# Fitting a minibinder to a cyclic nucleotide-binding domain protein

The surface covered by the binder was mostly helical, with a few loop residues alongside, and it mixed nonpolar side chains with polar and positively charged ones. It belonged to a cyclic nucleotide-binding domain-containing protein from Bacillota. All structures and binding outcomes here were computed, and none was tested by experiment.

Target sequence: MKVSFLLETALFQGIAPQELETLLPRLRMHKEQFSKGAVIYHAGERIRELGIVVSGRIQIETYDLWGNRSVLDSIGPKTIFAETYACLPDEVMLVTVSASEDSEVYFLDAHAMIKAASTHPALIQNLLTLTAQKNLNLSRRIFHTSAKTIRARLQSYLSFEATRQHSNDFYLPFNRQQLADYLSVDRSALSNELSKMQKEGYLKIHKNHVIFHKK

Starting binder: GKKKKKVKFTITFDYEDGGELKRLEIEVEVEIEVDDDDDDKVKIVLKLRAKDNSDFAKNFLKNFVSLLFSFDFVKELKFFVGDEEETIKIN

Structure prediction before any mutation:
């Protein structure tokens, strides 16, 4: 396990390098590699380990009763996943986690981390902060879907993204179906509204590339 | 005997409401309790306060608190939205 890499992750913020070196054996971390398309965690599993992406890309996805797939998130290097389920070992996962590229992952037992927090309280601070940040995405989705019209939802969301990314020229983290799911709107209705907004000069859009003209 | 450590910090997020950029601040107090006789018995006590009482802050805390209270190492949790103390209803 590389200390310098771990210090760049949210989980180990505020821990000195030499302090992390003495802490690592207690965390019982291990690494694994996954080929593109490999499933890391299946829906229905109970897990105890969170993952840290070292290289590659991981997708979080769900399947409905008819086998239709929805991608909820796509995460790259230095990002943590499954930490919530790792802290809830009696709950089954409602999502599947898979490698969308050849990937390397460090795994960390969540309860080993909590025990270590007694001497390293930064770990619990970092875990709670990470959990809050991920819970924030859910709260933002609820907030954006409170608007009554598709256009109002789009304007709210796109304004938020432009602000967060400090640019009116940006890439969405969603394909069209994922964006429709996020905003709780029908995909064809969403595509129609985007076309209208583009004709009216509110934006230019191609696939997930947006040039947003706030009016 | 039990050993206790306290940590206090603020979690800060930006969000948009009606075209206006706003900031949500959550004050967090964590008390970590360790049983000296059993290192496996680490429990935490949480106090959370959202500094504003917007609908966004209420929804955020409701979801976040519900999740945190589900963690088997969380012994107690209190939370506040603005100046008002809220309670979790337990089945």
């Amino acid at each position: 396990m590389k200390v310098s890499f771990l210090l760049e992750t949210a989980l180990f913020q505020g821990i000195a390098p030499q302090e992390l070196e003495t802490l690592l054996p207690r965390l019982r971390m291990h690494k694994e590699q996954f080929s593109k398309g490999a499933v890391i965690y299946h829906a229905g599993e109970r897990i105890r380990e969170l993952g840290i992406v070292v290289s590659g890309r991981i997708q979080i996805e769900t399947y409905d009763l008819w086998g239709n797939r929805s991608v909820l998130d796509s995460i790259g290097p230095k990002t943590i996943f499954a930490e919530t389920y790792a802290c809830l070992p009696d709950e089954v996962m409602l999502v599947t986690v898979s490698a969308s590229e050849d990937s390397e992952v460090y795994f960390l037992d969540a309860h080993a981390m909590i025990k270590a927090a007694s001497t390293h309280p930064a770990l619990i601070q970092n875990l709670l902060t990470l959990t809050a940040q991920k819970n924030l995405n859910l709260s933002r989705r609820i907030f954006h879907t409170s608007a009554k019209t598709i256009r109002a939802r789009l304007q709210s969301y796109l304004s938020f993204e432009a602000t967060r990314q400090h640019s009116n020229d940006f890439y969405l983290p969603f394909n069209r179906q994922q964006l429709a799911d996020y905003l709780s709107v029908d995909r064809s209705a969403l595509s129609n509204e985007l076309s209208k907004m583009q004709k009216e000069g509110y934006l230019k859009i191609h696939k997930n590339h947006v040039i947003f003209h706030k009016k | 005997g039990k050993k206790k450590k306290k940590v206090k910090f603020t979690i800060t997020f930006d969000y948009e409401d009606g075209g206006e950029l706003k900031r949500l601040e959550i004050e967090v107090e964590v008390e970590i309790e360790v049983d000296d006789d059993d290192d496996d018995k680490v429990k935490i006590v949480l106090k959370l306060r959202a500094k504003d009482n917007s609908d966004f802050a209420k929804n955020f805390l409701k979801n976040f608190v519900s999740l945190l209270f589900s963690f088997d190492f969380v012994k107690e949790l209190k939370f506040f939205v603005g100046d008002e103390e809220e309670t979790i209803k337990i089945n």

The 91-residue binder met this surface with three strands, a helix and loops. Each variant was built from the best design so far, called the reference, and compared with it. Changed positions always belong to the binder, and the residues they touch belong to the target.

## 1. Positions 17, 28 and 73

The first variant changed D to W at position 17, V to W at 28 and F to I at 73. D17 had no steady contact, V28 grazed target L128, and the loop residue F73 lay against C87 and I114.

With these changes, the reference was predicted to remain by far the better binder. No reliable pose emerged, so the contacts could not explain the result.

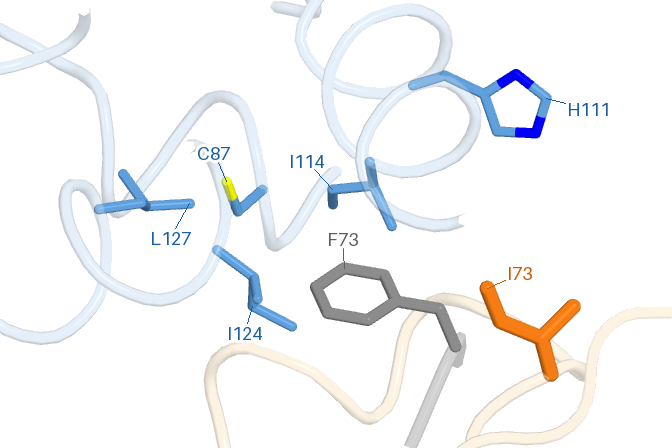
F to I at position 73 near target C87, H111 and I114, with the old side chain gray, the new one orange and target residues blue. Here and below, any dashes link polar atoms that lie close in one sampled model; some don't hold up in repeat predictions, and the text doesn't count them.

## 2. Positions 9, 60 and 64

F to Y at position 9 accompanied F to I at both 60 and 64. On the first strand, F9 touched target Q125 and L128. On the helix, F60 covered A132, N135 and L136, and F64 covered T131, A132 and N135.

The predicted advantage went heavily to the reference. Y9 hydrogen-bonded to T129 and the Q125 backbone but left L128, while I60 kept only L136 and I64 traded T131 for L136. Isoleucine probably covered this helix less well than a broad ring.

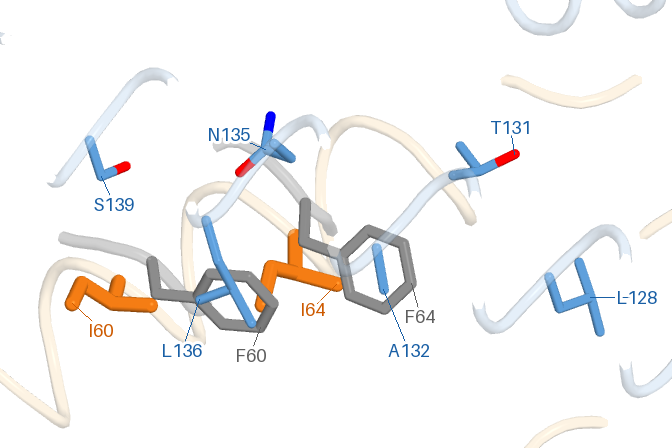
F to I at positions 60 and 64, with target T131, A132, N135 and L136.

## 3. Positions 5 and 13

The first strand received K to S at position 5 and F to L at 13. K5 brushed target S118 and T119, and F13 rested on L136.

Predicted binding surpassed that of the reference, and both changes were carried forward. S5 hydrogen-bonded to the S118 backbone, and L13 settled against A132 and Q133. Either smaller side chain may have helped the strand fit.

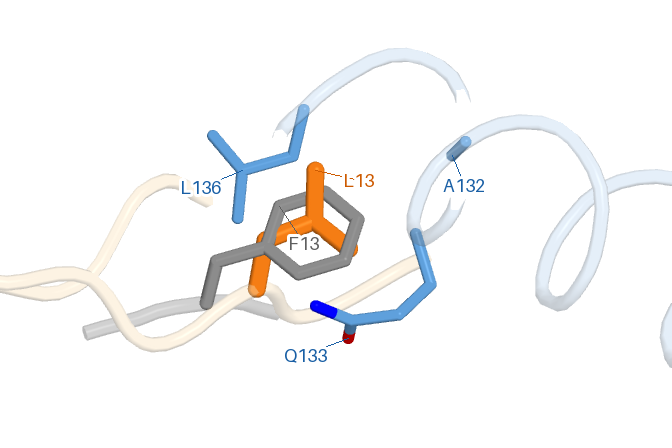
F to L at position 13 beside target A132, Q133 and L136, with the old binder laid onto the new pose.

## 4. Positions 60 and 71

This variant combined F to A at position 60 with F to H at 71. F60 covered target A132, N135 and L136, and the loop residue F71 touched C87 and L88.

Predicted binding fell sharply. A60 made no steady contact, and H71 hydrogen-bonded to the C87 backbone but lost L88. The polar bond probably could not repay the lost nonpolar packing.

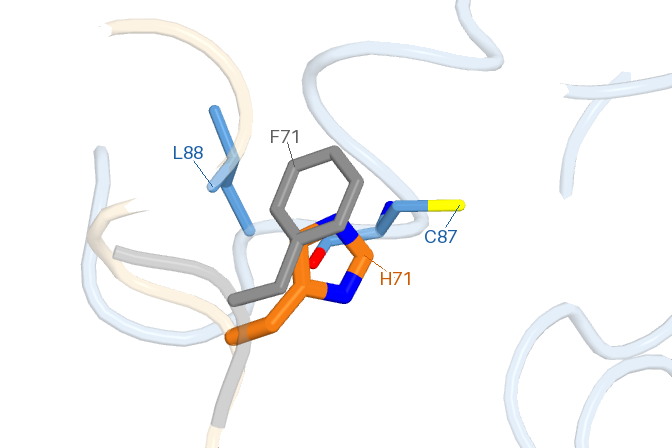
F to H at position 71 beside target C87 and L88, with the old binder laid onto the new pose.

## 5. Positions 11, 15 and 60

The changes were I to W at position 11, Y to Q at 15 and F to Y at 60. I11 touched target L128, T129 and A132, while Y15 and F60 shared L136.

The reference was expected to stay much the better binder. W11 kept its partners and hydrogen-bonded to T129, Y60 hydrogen-bonded to the A132 backbone, and Q15 only grazed R140. Binder L13 lost A132 and Q133, suggesting that the strand had been disturbed.

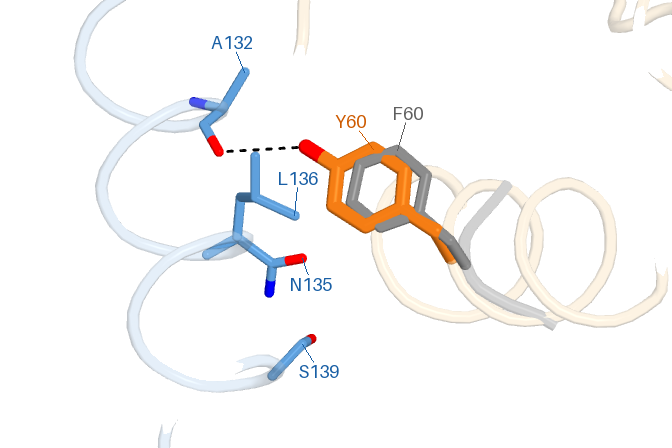
F to Y at position 60 among target A132, N135 and L136, with the old binder laid onto the new pose.

## 6. Positions 9 and 64

F to L was introduced at both positions 9 and 64. F9 lay on target Q125 and L128, and F64 on T131, A132 and N135.

In predicted binding, the advantage went to the reference. L9 exchanged L128 for I124, and L64 lost N135. Leucine preserved the nonpolar character but apparently lacked the reach of a ring.

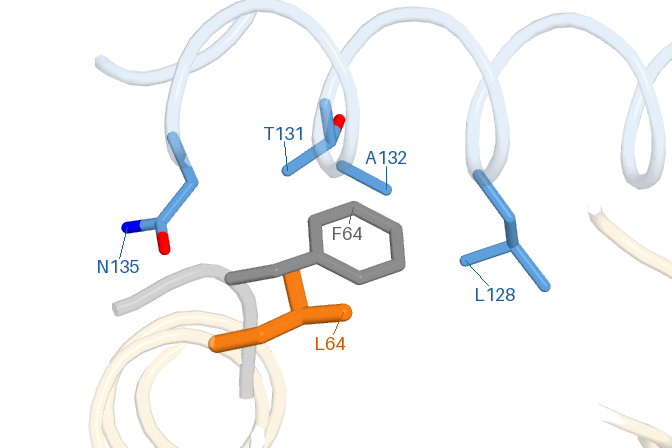
F to L at position 64, with target T131, A132 and N135.

## 7. Positions 70 and 73

S to I at position 70, at the end of the binder's helix, joined F to M at 73. S70 skimmed target L88, and F73 touched C87 and I114.

Computed binding trailed far behind that of the reference. I70 reached T84 and L88, and M73 exchanged C87 for H111. Binder L67 lost T84 and F71 lost L88, so the new bulk may have displaced existing contacts.

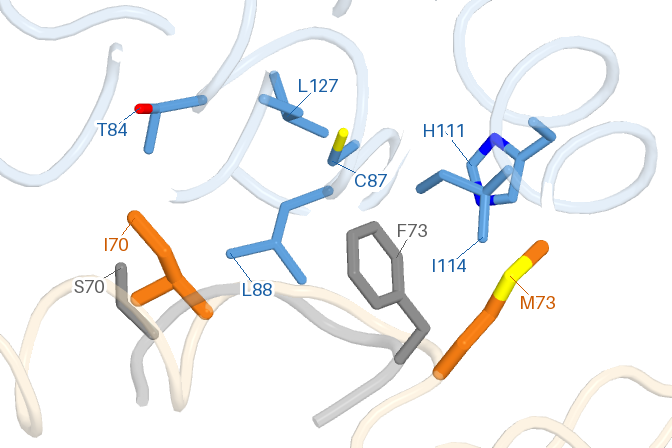
S to I at position 70 and F to M at 73, with target T84, C87, L88 and I114.

## 8. Positions 40 and 63

D to E at position 40, in a loop, came with N to Y at 63, on the helix. D40 grazed target R28, and N63 grazed N135 and S139.

Predicted binding was essentially flat, and the reference was kept. E40 only brushed H111, and Y63 found no steady partner. Both positions seemed peripheral.

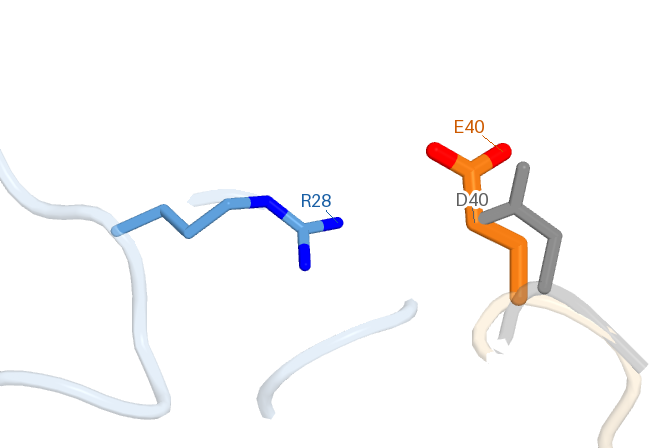
D to E at position 40 near target R28, with the old binder laid onto the new pose.

## 9. Positions 40, 70 and 71

The changes were D to E at position 40, S to P at 70 and F to H at 71. D40 and S70 lightly touched target R28 and L88 respectively, and F71 packed against C87 and L88.

The reference was predicted to remain far ahead. E40 had no steady contact, P70 touched L88, and H71 kept both partners. However, binder D72 lost its backbone hydrogen bond to C87 and approached the like-charged target D90. Proline's restricted backbone may have helped distort the loop.

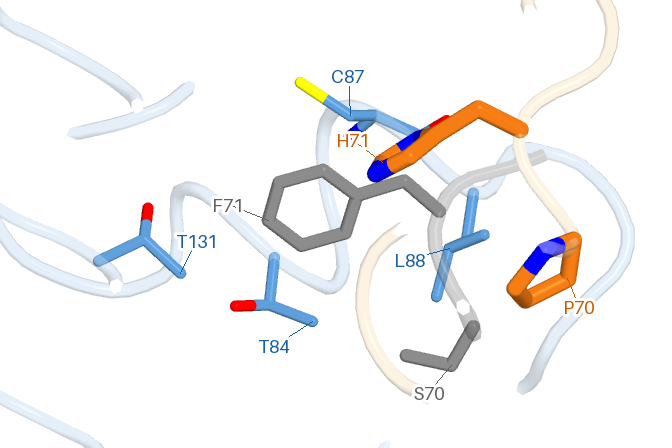
S to P at position 70 and F to H at 71, with target T84, C87 and L88.

## 10. Positions 35, 63 and 64

This variant carried D to G at position 35, N to F at 63 and F to W at 64. D35 brushed target K115, N63 brushed N135 and S139, and F64 covered T131, A132 and N135.

The predicted comparison was about a tie, so the reference stayed. G35 and F63 made little or no contact. W64 kept the old partners, added L128 and hydrogen-bonded to T131, suggesting room for a larger ring.

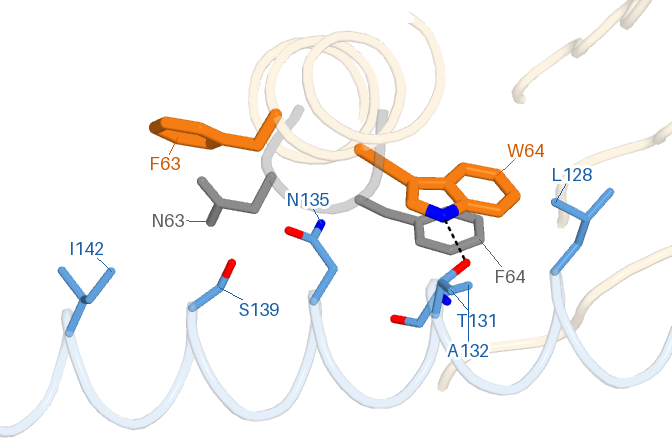
N to F at position 63 and F to W at 64, with target L128, T131, A132 and N135.

## 11. Positions 9 and 13

F to Y at position 9 was paired with L to K at 13. F9 touched target Q125 and L128, and L13 touched A132 and Q133.

Predicted binding fell well short of the reference's. Y9 again bonded to the Q125 backbone and left L128. K13 hydrogen-bonded to Q133 and reached L136, but binder I11 and Y15 lost contacts. Polar groups probably suited this stretch of strand poorly.

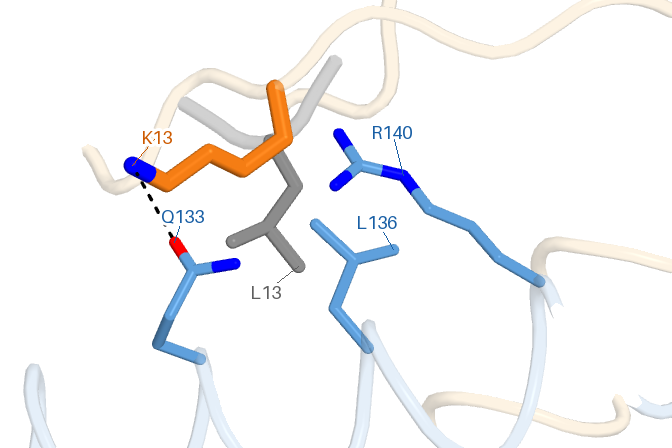
L to K at position 13 near target Q133, L136 and R140, with the old binder laid onto the new pose.

## 12. Positions 59 and 60

The helix received N to D at position 59 and F to Y at 60. N59 had no steady partner, while F60 covered target A132, N135 and L136.

Computed binding stayed about level, and neither change was kept. D59 remained unengaged, and Y60 held N135 and L136 while hydrogen-bonding to the A132 backbone. Tyrosine thus seemed tolerable, pointing to the strand changes as the likelier problem in variant 5.

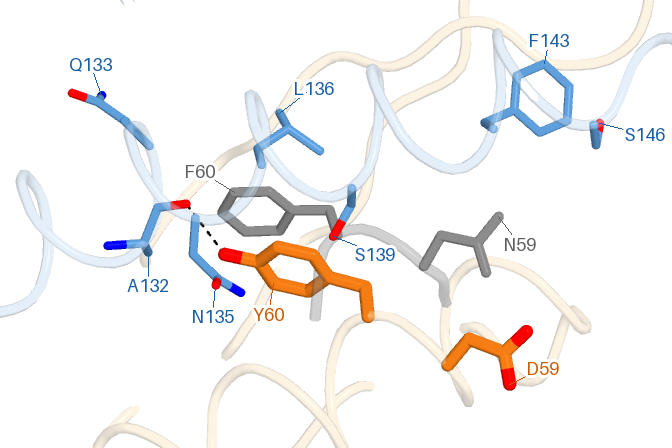
N to D at position 59 and F to Y at 60, with target A132, N135 and L136.

## 13. Positions 46 and 60

L to F at position 46, on the third strand, accompanied F to L at 60. L46 grazed target L128, and F60 covered A132, N135 and L136.

The reference was expected to remain the better binder by a wide margin. F46 packed against L128, but L60 lost A132, as did binder I11. This fitted a preference for a ring at 60, although F46 may have contributed.

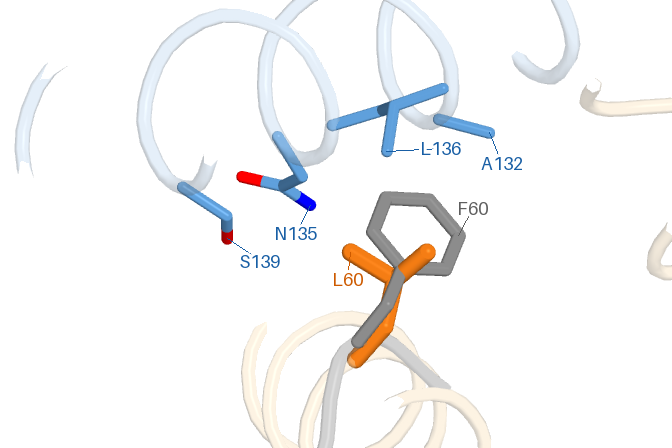
F to L at position 60, with target A132, N135 and L136.

## 14. Positions 39, 64 and 70

The changes were D to E at position 39, F to V at 64 and S to P at 70. The loop residue D39 formed a salt bridge and a backbone hydrogen bond with target K115. F64 covered T131, A132 and N135, and S70 skimmed L88.

The predicted advantage lay overwhelmingly with the reference. The variant had no dependable pose to interpret, though valine and proline both tend to destabilize helices.

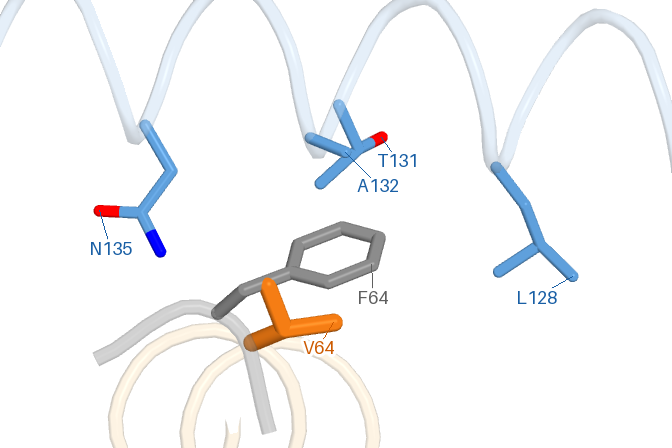
F to V at position 64, with target T131, A132 and N135.

## 15. Positions 39 and 71

D to E at position 39 came with F to S at 71. D39 paired with target K115, and F71 rested on C87 and L88.

Modelled binding trailed that of the reference. E39 preserved the bonds to K115, whereas S71 offered only a hydrogen bond to the C87 backbone. The missing ring was the likelier cause.

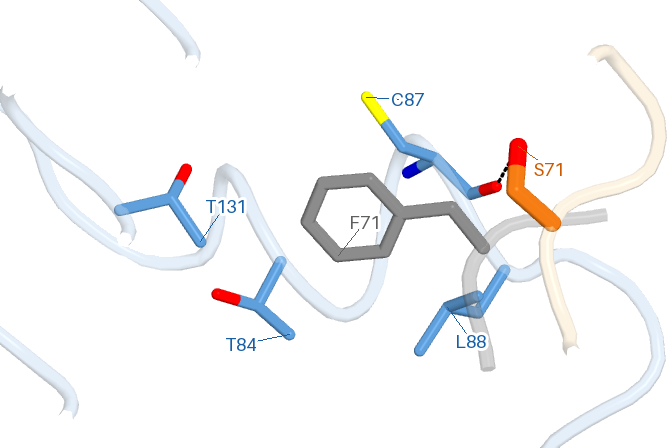
F to S at position 71 near target C87 and L88.

## 16. Positions 7, 44 and 64

This variant combined V to T at position 7, I to L at 44 and F to Y at 64. V7 touched target P121, I44 grazed I114 and I124, and F64 covered T131, A132 and N135.

Predicted binding rose, and the variant became the reference. T7 kept P121, and L44 packed against I114. Y64 retained the ring's contacts while hydrogen-bonding to T131 and the L128 backbone. Adding bonds without sacrificing packing plausibly helped, but no change was tested alone.

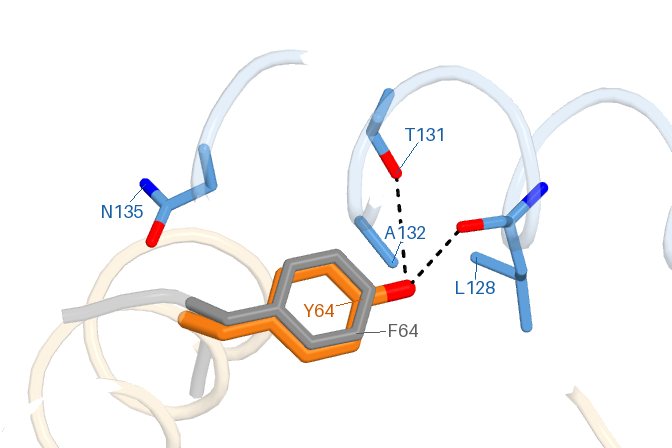
F to Y at position 64, with target L128, T131, A132 and N135.

## 17. Positions 13, 34 and 64

The changes were L to V at position 13, V to D at 34 and Y to F at 64. L13 touched target A132, Q133 and L136, V34 touched K115, and Y64 hydrogen-bonded to T131 and the L128 backbone.

The reference was predicted to remain the better binder. D34 gained a salt bridge to K115 and a hydrogen bond to S118, but binder D39 and D40 lost their salt bridges. V13 kept only L136, and F64 lost the hydrogen bonds and N135. These losses probably outweighed the gains.

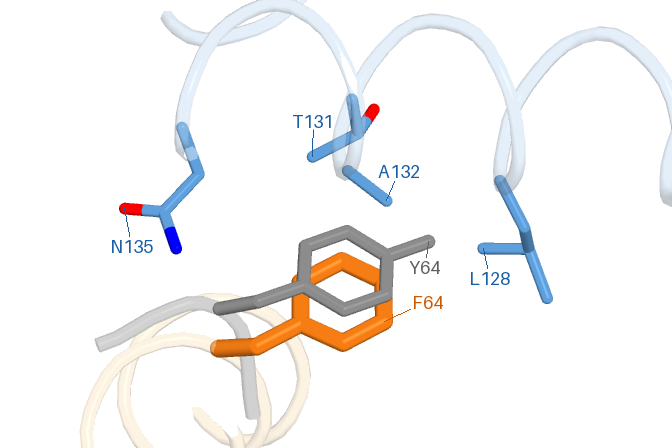
Y to F at position 64, with target L128, T131, A132 and N135.

## 18. Positions 9, 42 and 73

F to H at position 9 joined V to A at 42 and F to Y at 73. F9 touched target I124, Q125 and L128. V42 and F73 shared H111 and I114, and F73 also met C87.

The predicted advantage went to the reference. H9 bonded to the Q125 backbone but left I124 and L128, A42 made only glancing contacts, and Y73 lost H111. Thinner packing at all three sites was the likely reason.

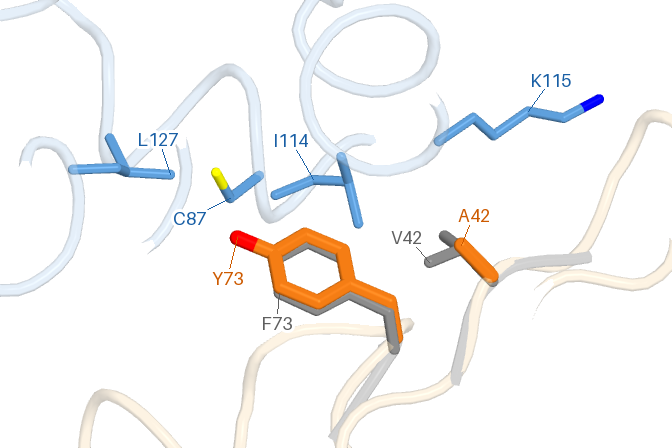
V to A at position 42 and F to Y at 73 near target C87, I114 and K115, with the old binder laid onto the new pose.

## What the predictions favored

Variant 16 was the best design overall, with a confidently modelled interface and better predicted binding than the start. It carried S5, T7, L13, L44 and Y64.

Final binder: GKKKSKTKFTITLDYEDGGELKRLEIEVEVEIEVDDDDDDKVKLVLKLRAKDNSDFAKNFLKNYVSLLFSFDFVKELKFFVGDEEETIKIN

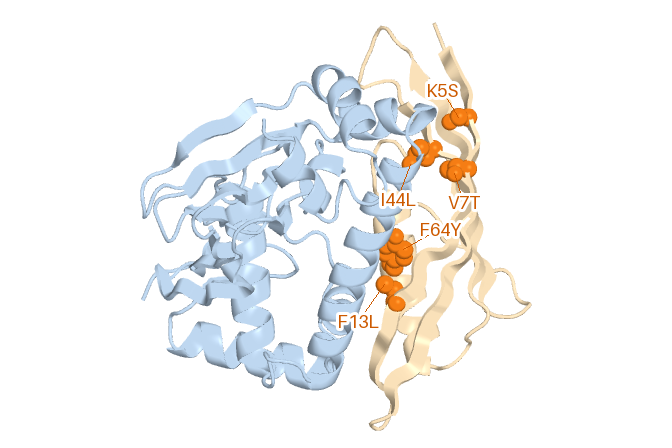
The final complex, with the target pale blue, the binder pale orange and side chains that differ from the start as orange spheres.

Because changes always came in groups, preferences at single positions remain inferences. Along the target helix from I124 to L136, the predictions favored F at binder position 9, I at 11, L at 13 and aromatic rings at 60 and 64. Position 60 accepted F or Y. Position 64 accepted F or W, and the best design had Y, which also hydrogen-bonded to the target. Every variant with an aliphatic residue at 60 or 64, or a replacement at 9, was predicted to bind worse.

Around target C87, L88, H111 and I114, the predictions favored keeping F71 and F73 in the binder's loop, with the backbone of binder D72 bonded to C87 and nonpolar V42 and L44 alongside. At the margins, binder S5 bonded to target S118, and acidic D39 and D40 paired with target R28, K115 and R48.

The predictions argued against I or P at binder position 70 and against shrinking the central rings. Above all, they disfavored gaining a hydrogen bond at the cost of nonpolar packing.